The target was a bacterial NAD(P)-binding domain-containing protein.

Target sequence: MKIAVVAANGKAGKLITNEAVKRDYDVTAIVRHKNQTEASQVLQKDLYDLTAQDLKNFDIVVDAFGVWDPADMGLHESSLMHLADCLSATNTQLFVVGGGW

Starting nanobody, numbered sequentially along the chain: QVQLVESGGGLAKPGGSLRLSCVATGTISFILLLGWYRQAPGKDRELVAEIFGFGTLNYADSVKGRFTISRDDAKNAVYLQMSDLKSEDTAVYYCNILSLAYIDGEDYLFDYWGQGTRVTVSS

Structure prediction before any mutation:
Amino acid sequence: MKIAVVAANGKAGKLITNEAVKRDYDVTAIVRHKNQTEASQVLQKDLYDLTAQDLKNFDIVVDAFGVWDPADMGLHESSLMHLADCLSATNTQLFVVGGGW
Amino acid sequence: QVQLVESGGGLAKPGGSLRLSCVATGTISFILLLGWYRQAPGKDRELVAEIFGFGTLNYADSVKGRFTISRDDAKNAVYLQMSDLKSEDTAVYYCNILSLAYIDGEDYLFDYWGQGTRVTVSS
């Protein structure tokens, strides 16, 4: 199970990434700057520069960009659209944080 | 306060079937993972089956083709249908839900576990 976390240095991104490491998943942190997570595999790249080639080998891509902050909601929508475009012709699942009980 | 309540365990014969249920009480914010783990006496807890977010399924190799995980969001439940049971399936089975919550400006992970339901497969 190969997991990529986009915006892994964010508040939610760090939590998700570090828990995935704790559970022994094969996790890659995708970050703009120096990795601040416990993940040993890192892709340092701006989210909007990511391509289908960058993402094709992951089973799941988690978009943790702009989660919770009202000022970032428009950015979260546009980041989801970009990632969805990158993954549209692949078997990789885009994970959107949502759905509770 | 969230509680996970497992049920459906018991005694089965080899080749038999059981259906495990896990019902959540309380409110669970954004669900990241739903899963079943098991622990046989003297062994470490191991993953049996899990659902990632929007339905990517993962099974331990030892149960592929025999077990099926599913969820019912209307009932706040996750299930494990076990078929073609073997003696090595004997264990306590635990329900696990991992959630992400945003509370008072901060993000939190909550890792919920049930008390377990015992499955015994014997001839």

All structures and effects on binding were computed, and none was measured.

## Variant 1: G53L and I97L

Introducing G53L in CDR2 and I97L in CDR3 left predicted binding about the same, and neither change was kept. Gly53 had only grazed the target's Phe95, whereas leucine reached Ile3, Val62 and Phe95. However, the pose shifted, and binder positions 24, 28 and 97 lost the target's Trp101. Gains and losses may have cancelled.

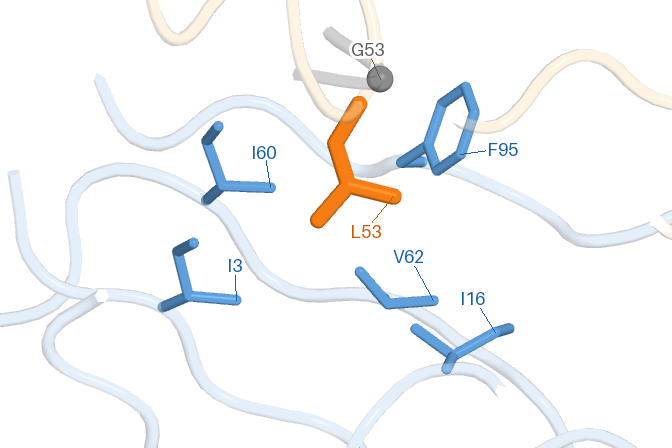
G53L near the target's Ile3, Val62 and Phe95, with the old binder laid onto the new pose (old side chain gray, new orange, target blue). Only one of the repeated predictions is pictured each time, with dashes for its possible hydrogen bonds; the discussion ignores those that don't recur across predictions.

## Variant 2: F52N

After F52N in CDR2, the binder was predicted to bind far more loosely than the working design. Phe52 had rested against the target's Met1, Ile3, Tyr25 and Ile60, and with asparagine no reliable pose emerged. A small polar amide probably could not replace the ring on this hydrophobic patch.

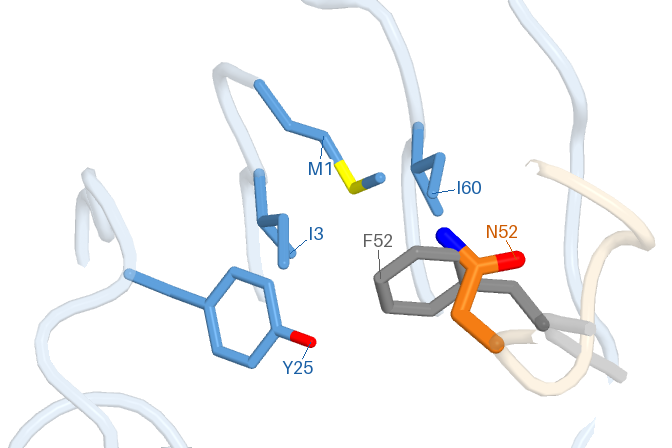
F52N with the target's Met1, Ile3, Tyr25 and Ile60.

## Variant 3: F54A

With F54A in CDR2, predicted affinity was neither raised nor lowered, so the working design stood. Phe54 had lain against the target's Val96, while alanine only brushed Gln93. The ring apparently contributed little.

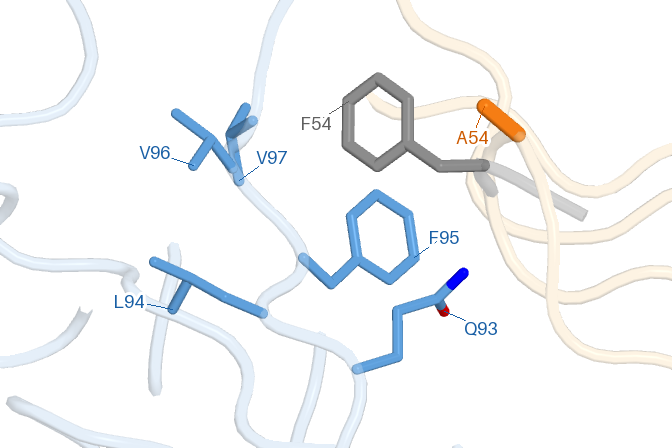
F54A beside the target's Gln93 to Val97.

## Variant 4: L57P and Y102M

Pairing L57P in CDR2 with Y102M in CDR3 gave a better predicted binder, which became the working design. Position 57 had no lasting target contact before or after, and methionine leaned on the target's Trp68 as tyrosine had. Elsewhere, the binder's Phe30 traded Trp68 for Phe95 and a backbone hydrogen bond with Gly99, and its Glu50 gained a salt bridge to Arg23. Neither change could be credited alone.

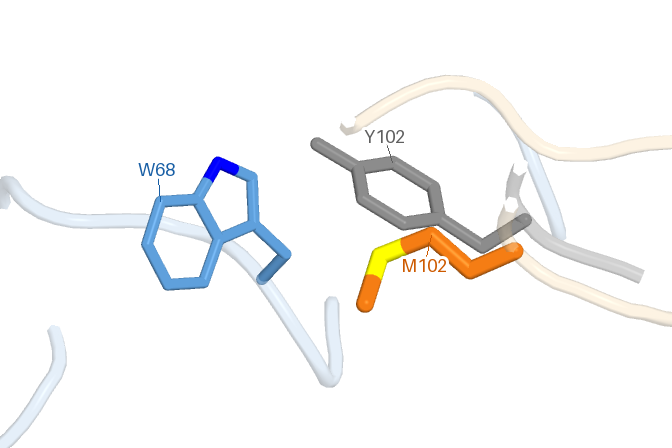
Y102M next to the target's Trp68.

## Variant 5: D107Y

Under D107Y in CDR3, predicted affinity went up, and the change joined the working design. Both aspartate and tyrosine touched the target's Lys11 and Ala12, so the contacts did not explain the gain. The ring may have covered this helical surface more fully.

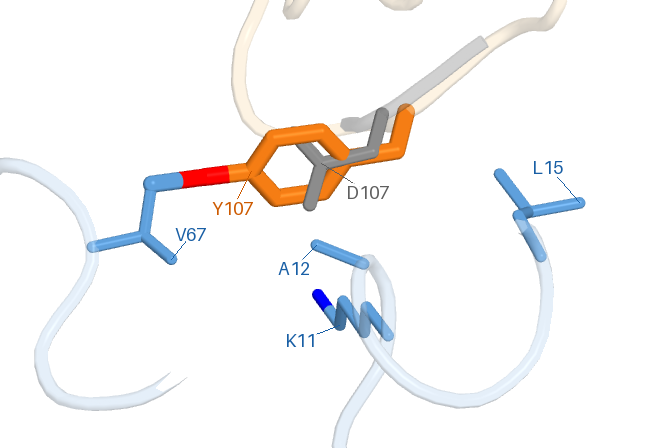
D107Y with the target's Lys11, Ala12, Leu15 and Val67.

## Variant 6: F30D

In the F30D variant, the binder's modelled hold was weaker, and the change was dropped. Phe30, in CDR1, had spanned the target's Phe95 to Gly98. Aspartate kept Val97 and Gly98 and hydrogen-bonded to the Gly99 backbone, but lost Phe95 and Val96. A short, charged side chain probably suited this nonpolar stretch poorly.

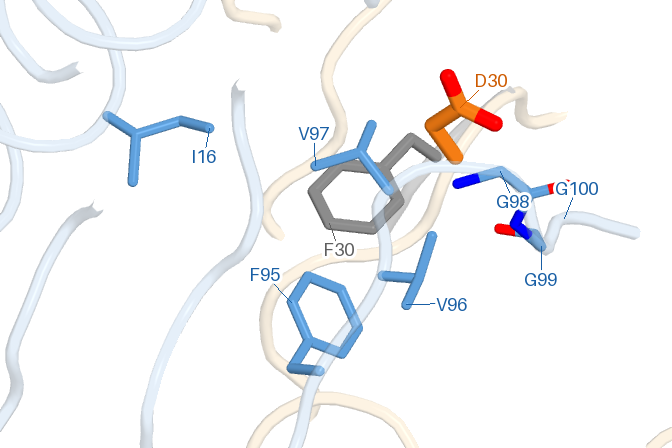
F30D along the target's Phe95 to Gly100.

## Variant 7: I31N

Introducing I31N in CDR1 led to much looser predicted binding. Ile31 had sat against the target's Trp101, whereas asparagine made only glancing contact with Phe95. The binder's Ala24 and Ile28 also lost Trp101. Isoleucine may have supported the loop's shape as well as supplying a nonpolar contact, and it was retained.

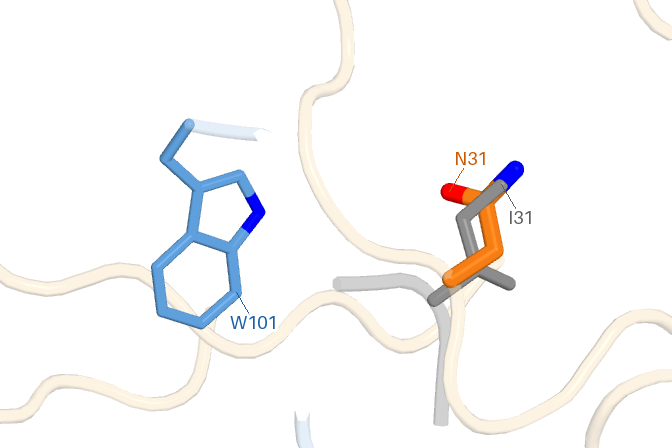
I31N and the target's Trp101.

## Variant 8: I28L and G105Y

After I28L in CDR1 and G105Y in CDR3, the binder was predicted to bind more loosely, and both were discarded. Ile28 had held the target's Trp101 through packing and a backbone hydrogen bond, while leucine found no stable partner. Tyr105 reached the target's Trp68 but gave up glycine's backbone hydrogen bond to Lys11. Either change could have been responsible.

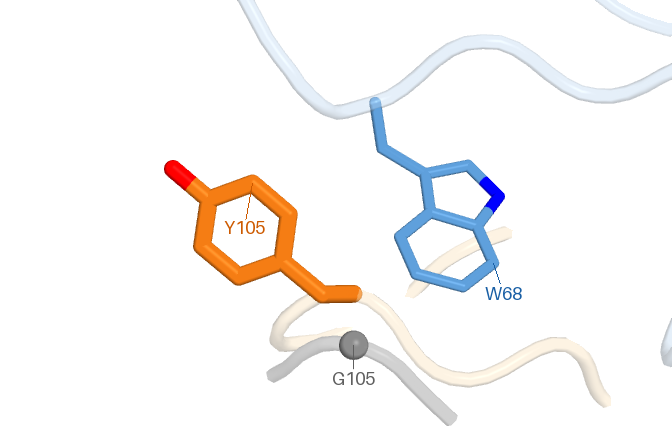
G105Y with the target's Trp68.

## Variant 9: L32Q

With L32Q in CDR1, predicted affinity fell far below that of the working design. Leu32 had contacted the target's helical Ile16 and Glu19. Glutamine lay against Phe95 instead, and the binder's Phe30 lost Phe95 and Val96. A polar amide was probably ill suited to these largely hydrophobic surroundings.

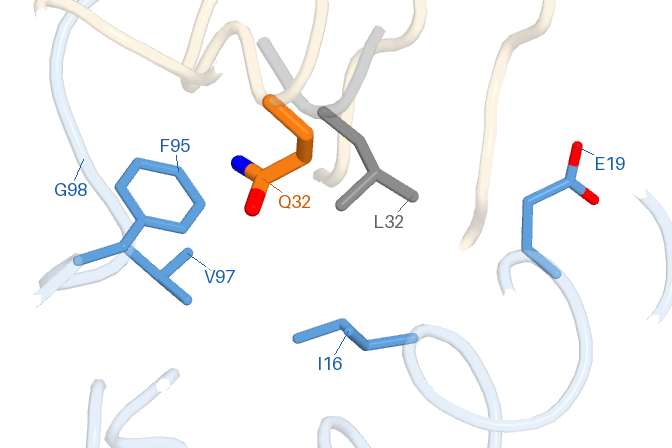
L32Q among the target's Ile16, Glu19, Phe95, Val97 and Gly98.

## Variant 10: F54N

F54N in CDR2 gave a better predicted binder, and it was carried forward. In the working design, Phe54 had touched the target's Gln93 and Phe95, with a backbone hydrogen bond to Gln93. Asparagine kept Phe95 and hydrogen-bonded to the Leu94 backbone. Since alanine had been neutral, the gain plausibly came from this bond to the strand rather than from smaller size alone.

The pose also shifted: the binder's Leu32 gained Phe95 and Val97, while its Ala24 and Ile28 released Trp101. That tryptophan thus appeared dispensable.

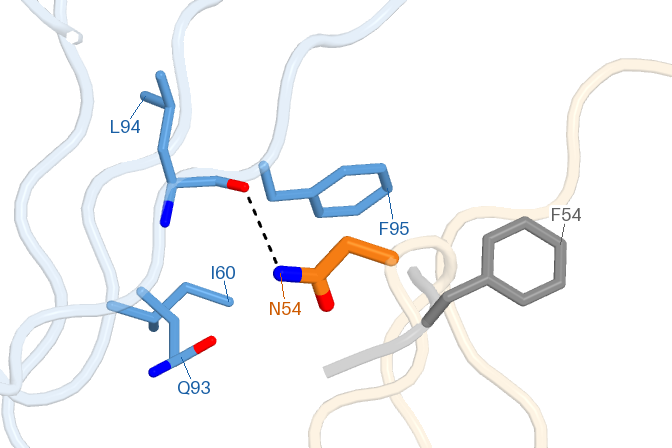
F54N near the target's Ile60, Gln93, Leu94 and Phe95, with the old binder laid onto the new pose.

## Variant 11: D111Q

Under D111Q in CDR3, predicted affinity went down, so aspartate stayed. Asp111 had formed a salt bridge with the target's Arg23, despite lying near the like-charged Glu19. Glutamine kept only a hydrogen bond to Arg23, and the binder's Asn96 lost its own bond to that arginine. The salt bridge seemed to outweigh the repulsion.

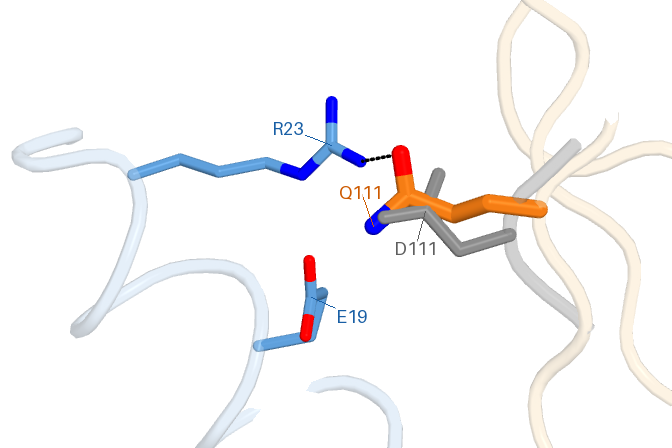
D111Q with the target's Glu19 and Arg23.

## Variant 12: T56H

In the T56H variant, the binder's predicted grip was weaker, and the working design was unchanged. Thr56, in CDR2, had touched the target's Gln93. Histidine kept that contact and added Ile60, which left the loss unexplained.

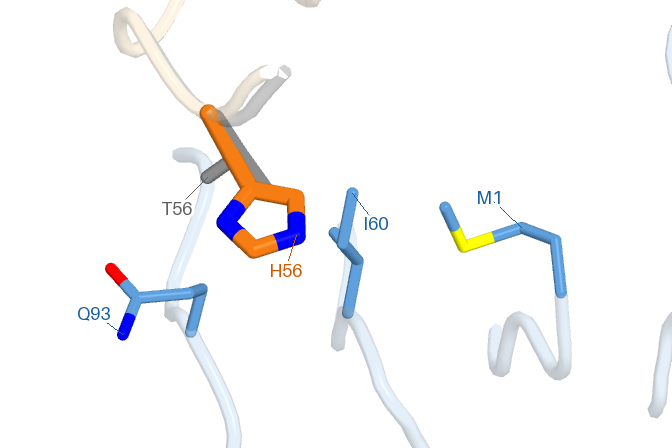
T56H with the target's Met1, Ile60 and Gln93.

## Variant 13: F30Q and E50W

Introducing F30Q in CDR1 and E50W in CDR2 loosened predicted binding greatly, and neither was kept. Gln30 hydrogen-bonded to the target's Gly98 backbone but lost the ring's contact with Phe95. Trp50 touched the target's Met1, forfeiting glutamate's packing and hydrogen bond with Tyr25. The binder's Asn54 also lost Leu94 and Phe95. The two changes' effects could not be separated.

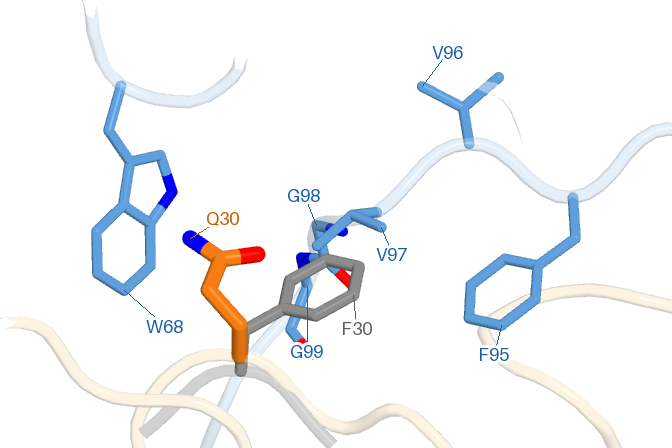
F30Q with the target's Trp68 and Phe95 to Gly99.

## Variant 14: F30D

After F30D, now in the working design containing Asn54, the binder was again expected to bind more loosely. Aspartate bonded to the target's Gly99 backbone as before, but lost phenylalanine's contacts with Trp68 and Phe95. Polar bonding apparently could not make up for aromatic packing, and Phe30 stayed.

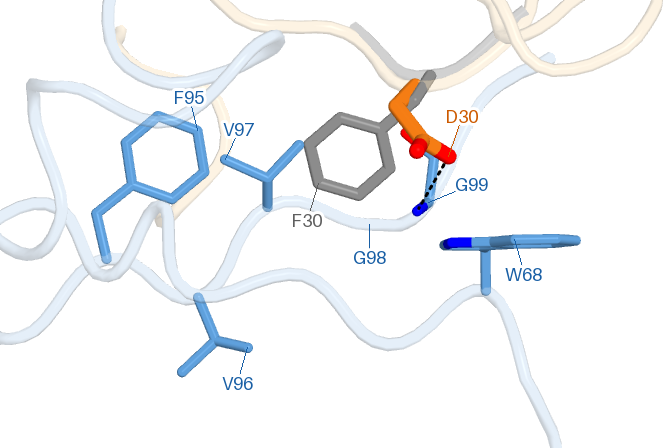
F30D with the target's Trp68 and Phe95 to Gly99.

## Variant 15: G53Y and Y107L

With G53Y in CDR2 and Y107L in CDR3, predicted affinity was sharply lowered, and both were rejected. No trustworthy pose was found. Tyr107 had by now covered the target's Lys11, Ala12, Val67 and Trp68 and hydrogen-bonded to the Val67 backbone, a bond leucine's side chain cannot make. A ring replacing Gly53, near the target's Phe95, might also have caused crowding.

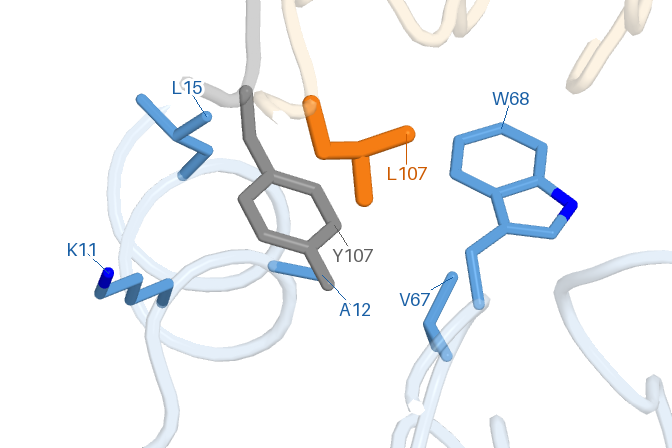
Y107L near the target's Lys11, Ala12, Leu15, Val67 and Trp68, with the variant laid onto the earlier design's pose.

## Variant 16: G53W and Y108E

G53W in CDR2 with Y108E in CDR3 made a far worse predicted binder and was set aside. Trp53 gained packing against the target's Ile60 and Phe95, but the binder's Leu32 lost Ile16 and Val97, and its Phe52 lost Ile3. Position 108 only skimmed the target's Leu15 before and after. The bulky ring may have displaced its neighbours, though Y108E could not be ruled out.

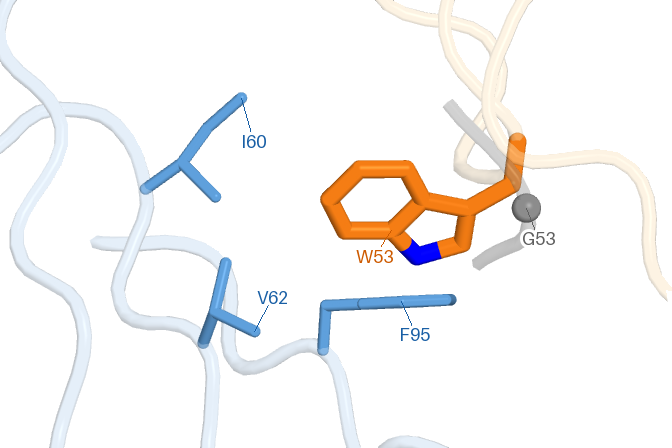
G53W with the target's Ile60, Val62 and Phe95.

## The resulting design

The best design was variant 10, carrying F54N, L57P, Y102M and D107Y. It had a confidently modelled interface and was predicted to bind far better than the starting nanobody.

Final sequence: QVQLVESGGGLAKPGGSLRLSCVATGTISFILLLGWYRQAPGKDRELVAEIFGNGTPNYADSVKGRFTISRDDAKNAVYLQMSDLKSEDTAVYYCNILSLAMIDGEYYLFDYWGQGTRVTVSS

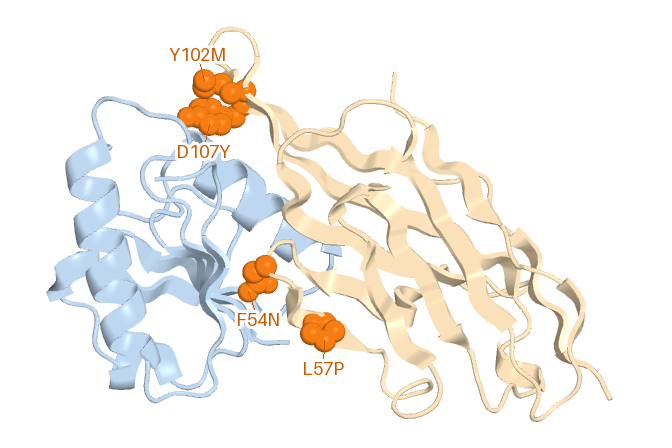
The final complex, with the target pale blue, the binder pale orange and side chains that differ from the start as orange spheres.

The predictions favored a hydrophobic centre: the binder's Phe30 against the target's Trp68, Phe95, Val97 and Gly98, its Leu32 against Ile16, Phe95 and Val97, and its Phe52 against Met1, Ile3, Tyr25 and Ile60. Polar replacements at these positions fared poorly, as did asparagine at binder position 31, although Ile31 had no steady target contact in the final design.

Around that centre, they favored asparagine at binder position 54 for the target's Leu94 backbone, tyrosine at 107 for Lys11, Ala12 and the Val67–Trp68 loop, and a negative charge at 111 for Arg23. Threonine was preferred to histidine at 56. Replacing Glu50, which bonded to the target's Tyr25, and putting large aromatics at 53 both looked risky, though these were tested only alongside other changes. Extra contacts alone did not ensure better predicted binding, and the target's Trp101 did not need to be held.